# Substitutions in a nanobody designed against Dedicator of cytokinesis protein 1

The target is the C2 DOCK-type domain of mouse Dedicator of cytokinesis protein 1.

Target sequence: RNDIYVTLVQGDFDKGSKTTAKNVEVTVSVYDEDGKRLEHVIFPGAGDEAISEYKSVIYYQVKQPRWFETLKVAIPIEDVNRSHLRFTFRHRSSQDSKDKSEKIFALAFVKLMRYDGTTLRDGEHDLIVYKAEAKKLEDAATYLSLPSTKGELEEKGHSATGKGMQSLGSCTISKDSFQISTLVC

Starting nanobody, numbered sequentially along the chain: QLQLVESGGGLVQPGGSLRLSCEASGFTFKNGPAGWYRQAPGKQRELVAYINAFGFTHYADSVKGRFTISRDNAKNTVYLQMNSLRPEDTAIYYCAKAESQRGGAPIIYWGKGTPVTVSS

Nothing here is measured: both the structures and the effects on binding are computational predictions.

Step 1. We begin with P to T at position 106, in the binder's CDR3, and predicted binding falls below that of the starting design. Proline rests against target V57. Threonine keeps that contact and adds hydrogen bonds to target Y54 and the backbone of K55, while the binder shifts its pose. These gains do not explain the loss, and the starting sequence remains our working design.

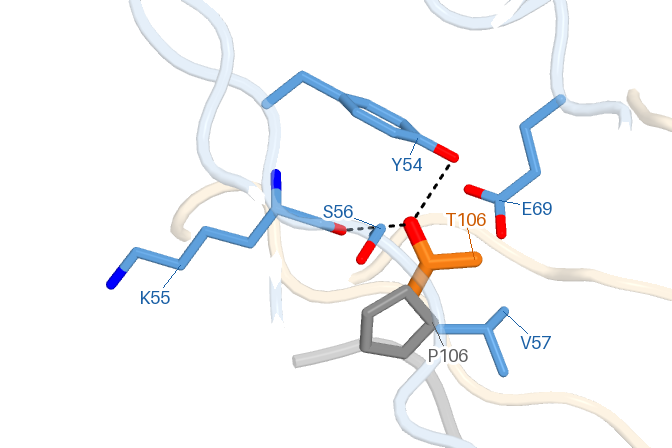
P to T at position 106, with the old side chain in gray, the new one in orange, and target residues including Y54, K55 and V57 in blue. The close-ups each come from a single predicted structure, whose polar contacts are dashed; the text goes by what most predictions agree on, which may be fewer bonds.

Step 2. We check K to Y at position 30, N to H at position 52 and H to W at position 58 in silico, and they look like a large downgrade. In the working design, binder K30 in CDR1 grazes target A46. In CDR2, N52 hydrogen-bonds to target T70 and H58 lies against target F68. The variant cannot be placed reliably, so its contacts are unknown. Added bulk may crowd the interface, but we cannot single out a substitution, and we keep none.

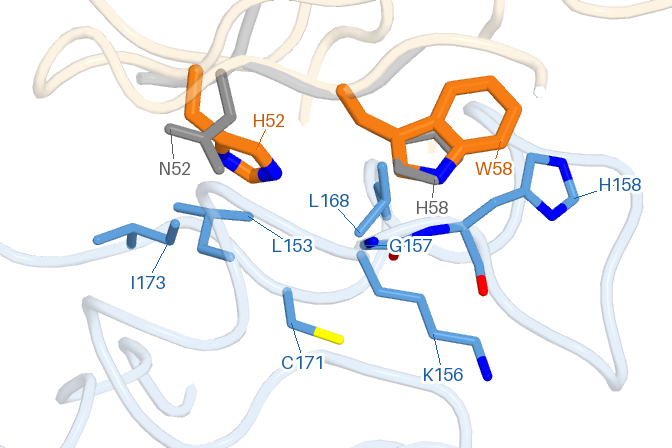
N to H at position 52 and H to W at position 58, with the old binder laid onto the new pose beside target residues including K156, H158 and L168.

Step 3. Once F to M at position 54 is introduced, the binder is predicted to be neither tighter nor weaker. This CDR2 phenylalanine sits among target Y5, F43 to A46, and T70 to K72. Methionine keeps most of those neighbors, giving up P44 and A46. A flexible hydrophobic chain can apparently stand in for the ring, but the working design retains F54.

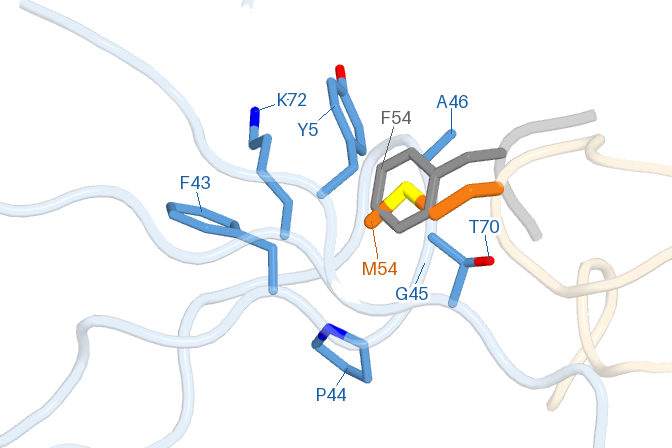
F to M at position 54, with target Y5, F43, G45, T70 and K72.

Step 4. What F to Y at position 56 does to predicted binding is weaken it sharply. Binder F56, also in CDR2, presses against target Y5, T70 and L183, all on strands. With tyrosine, no dependable pose emerges. The only addition is a hydroxyl, so we might infer that this patch lacks the room or a polar partner for it. F56 stays.

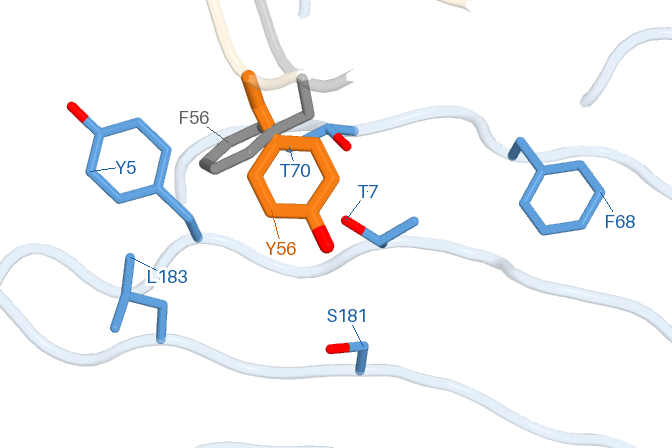
F to Y at position 56, with target Y5, T70 and L183.

Step 5. In terms of predicted binding, K to F at position 30, H to A at position 58 and G to K at position 103 are together a setback. Beforehand, binder K30 and G103 only brush target A46 and K55, respectively, while binder H58 meets target F68. Afterward, the binder's placement is uncertain. Losing the histidine ring or glycine's flexibility in CDR3 could matter, but the effects are not separated. The working design stands.

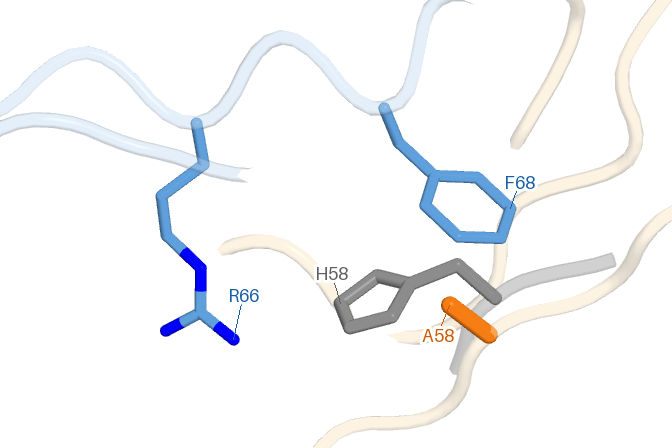
H to A at position 58, with target R66 and F68.

Step 6. Checked in silico, T to P at position 57, A to S at position 105 and P to T at position 106 look like a probable downgrade. Binder position 57 has no lasting contact either way, and position 105 only skims the target. Binder T106 stays on target V57 and adds a hydrogen bond to the backbone of K55. However, the pose moves: binder F56 loses target T70 and L183, and binder H58 loses target F68. Those CDR2 losses may outweigh the new bonds, and we carry nothing forward.

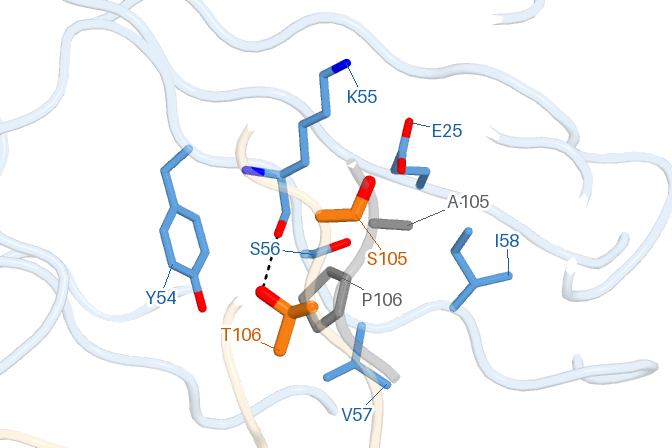
P to T at position 106 and A to S at position 105, with target E25, Y54, K55 and V57.

Step 7. With H to W at position 58 introduced alone, the binder is expected to hold about as tightly as before. Either ring lies against target F68. The pose adjusts, bringing binder A98 onto target Y59 and binder S100 onto target V57, for no net benefit. We keep H58, noting that tryptophan by itself does not account for step 2.

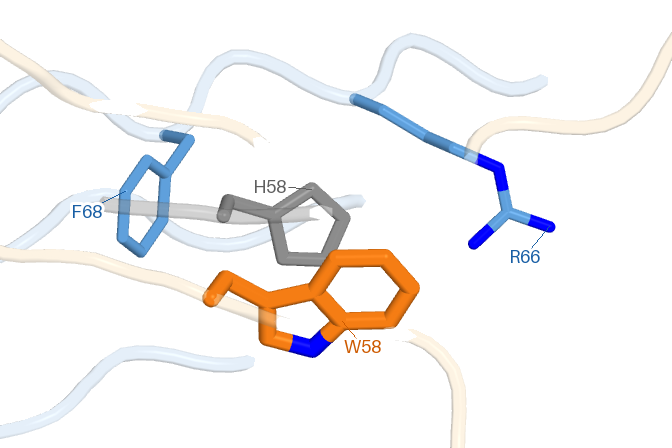
H to W at position 58, with target R66 and F68.

Step 8. The computed effect of N to Y at position 52 is to weaken binding greatly. Binder N52 fits against target T70 and hydrogen-bonds to it, whereas the tyrosine variant has no trustworthy pose. Together with the histidine in step 2, this suggests that a ring is too large here. We set it aside.

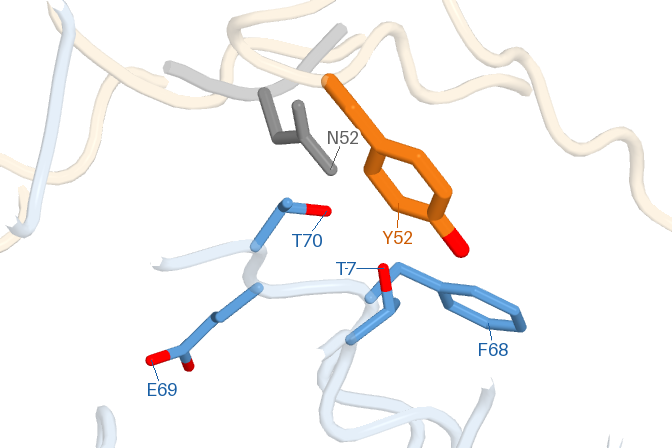
N to Y at position 52, with target T7, F68, E69 and T70.

Step 9. In terms of predicted binding, N to S at position 52, A to I at position 98 and P to T at position 106 are a large improvement over the working design. The smaller S52 gives up the hydrogen bond to target T70 and scarcely reaches it. In CDR3, I98 settles against target V57, which alanine only grazes. Binder T106 extends proline's contact with target V57 to Y54 and S56, and hydrogen-bonds to target Y54 and the backbone of K55. Unlike proline, threonine offers both a hydroxyl and a backbone NH, which suit this target loop. The pose shifts, and binder G104 also bonds to that backbone. Since threonine alone loses in step 1, any benefit from it seems to depend on its companions. All three enter the working design.

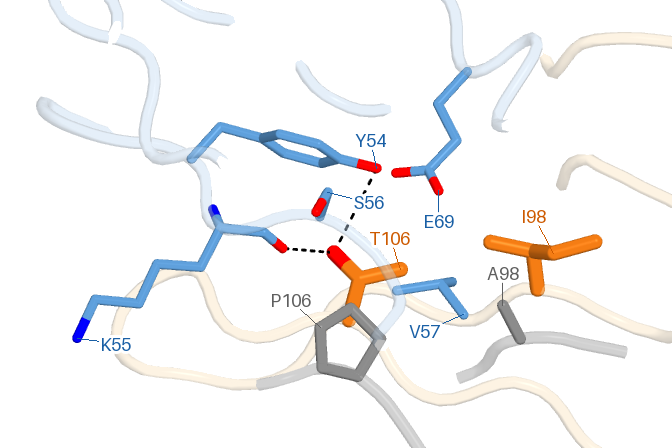
P to T at position 106 and A to I at position 98, with target Y54, K55, S56 and V57.

Step 10. We check A to S at position 105 in silico, and it looks like a slight upgrade. This CDR3 residue makes only glancing contact with target K55, before and after, so the contacts do not explain the gain. S105 joins the working design.

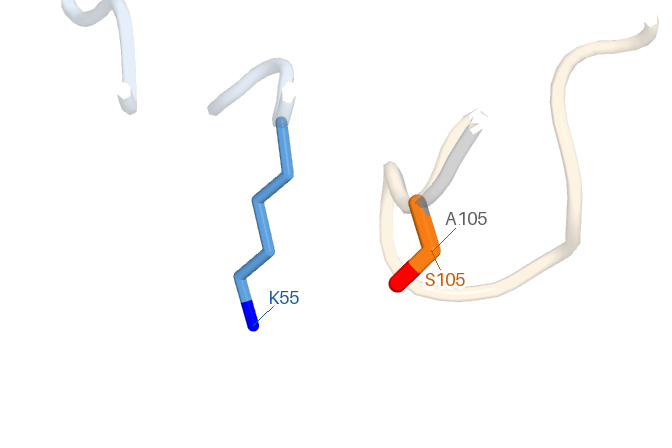
A to S at position 105, with target K55.

Step 11. Once F to I at position 54 is introduced, the binder is predicted to become much weaker. Binder F54 nestles among target Y5, P44 to A46, and T70 to K72, while isoleucine yields no convincing placement. Methionine is tolerated in step 3, albeit in an earlier background, so shape may matter more than aromaticity: isoleucine is shorter and branches next to the backbone. We retain F54.

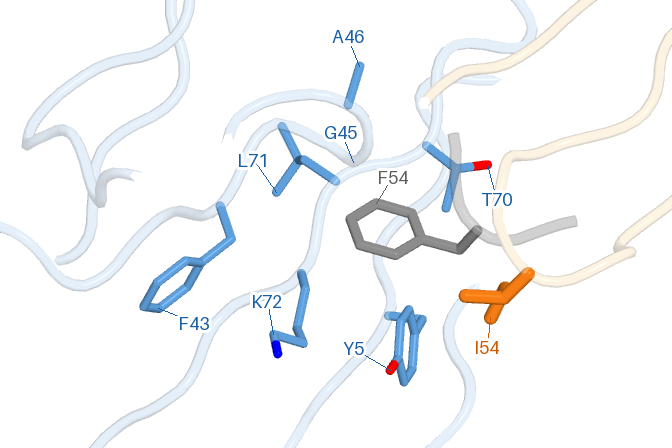
F to I at position 54, with target Y5, G45, T70, L71 and K72.

Step 12. What F to I at position 56, E to S at position 99 and I to E at position 107 do to modelled binding is weaken it. Binder I56 keeps target Y5 but loses T70 and L183, and binder F54 comes away from target P44, G45 and T70. In CDR3, position 99 still has no steady partner, and E107 just reaches target V57. Poorer CDR2 packing is a plausible cause, despite a new hydrogen bond from binder H58 to target T7. The working design is unchanged.

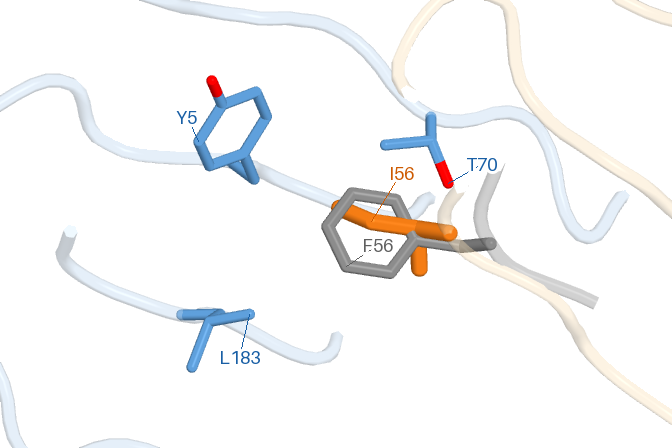
F to I at position 56, with target Y5, T70 and L183.

Step 13. For predicted binding, S to P at position 100 is a slight improvement over the working design. Serine contacts target P44, and proline's ring reaches target Y54 as well, perhaps also stiffening CDR3. Binder R102 gains a salt bridge with target E49, and binder S105 a hydrogen bond to target E25. In exchange, binder G104 loses its backbone bond to target K55, and binder T106 its packing against target Y54. We keep P100.

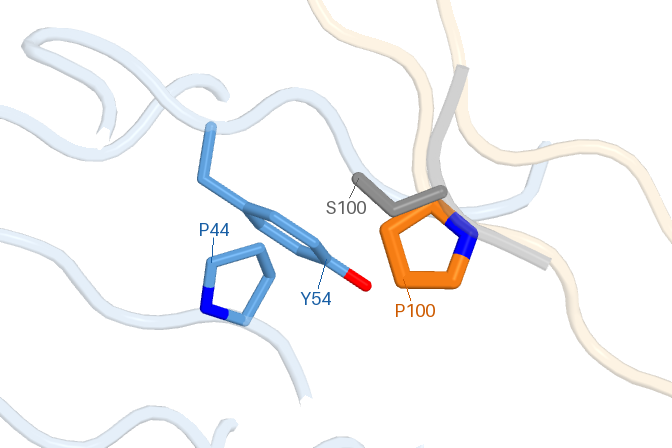
S to P at position 100, with target P44 and Y54.

Step 14. Checked in silico, N to V at position 31, H to L at position 58 and T to Q at position 106 look like a downgrade. Binder position 31, in CDR1, has no persistent contact either way, and L58 still meets target F68. Binder Q106 keeps the backbone-to-backbone bond with target K55 but loses threonine's other hydrogen bonds, possibly because its polar group sits farther out. Binder P100 also leaves target P44 and Y54, and framework Y37 loses its hydrogen bond to target Y59. Gains such as a salt bridge from binder K30 to target D48 apparently do not compensate, and we drop all three.

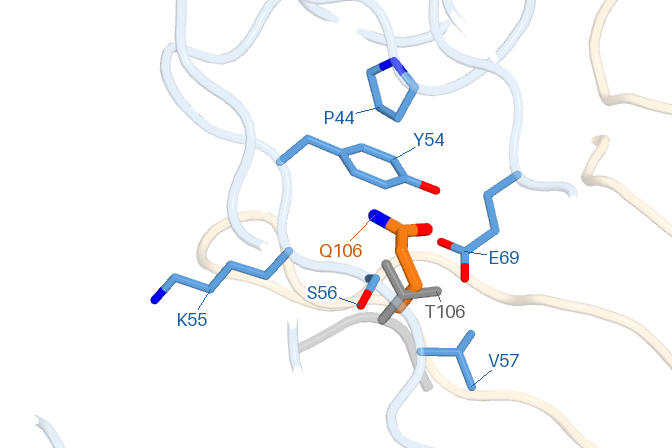
T to Q at position 106, with target P44, Y54, K55, S56 and V57.

The best design overall is the one from step 13, which carries S52, I98, P100, S105 and T106 and is predicted to bind far better than the start.

Final sequence: QLQLVESGGGLVQPGGSLRLSCEASGFTFKNGPAGWYRQAPGKQRELVAYISAFGFTHYADSVKGRFTISRDNAKNTVYLQMNSLRPEDTAIYYCAKIEPQRGGSTIIYWGKGTPVTVSS

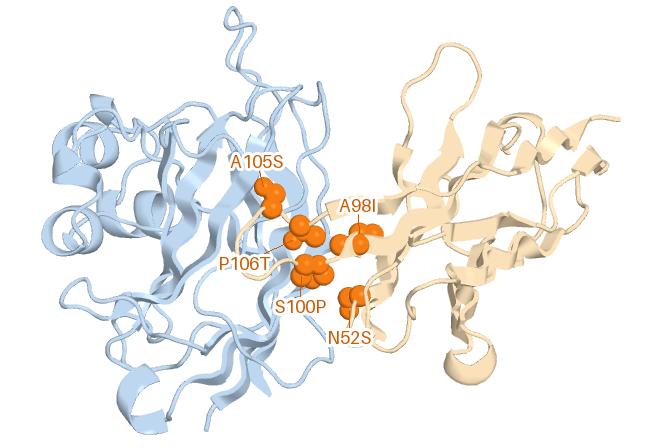
The whole final complex, with the target in pale blue, the binder in pale orange and the side chains that differ from the start as orange spheres.

So what does this target want? In the binder's CDR2, the predictions favor large hydrophobic side chains: phenylalanine or methionine at position 54, among target Y5, G45 and T70 to K72, and phenylalanine at position 56, against target Y5 and L183. Binder L47, Y50 and H58 cover target F68, with tryptophan also tolerated at position 58.

In CDR3, they favor threonine at position 106, bonding along target Y54 and K55, when it comes with a small serine at position 52 and a hydrophobic isoleucine at position 98. Binder P100 and S105 each add a little.

They argue against tyrosine at binder positions 52 and 56 and isoleucine at position 54. Histidine at position 52, isoleucine at position 56 and glutamine at position 106 are also suspect, though each appears only alongside other substitutions.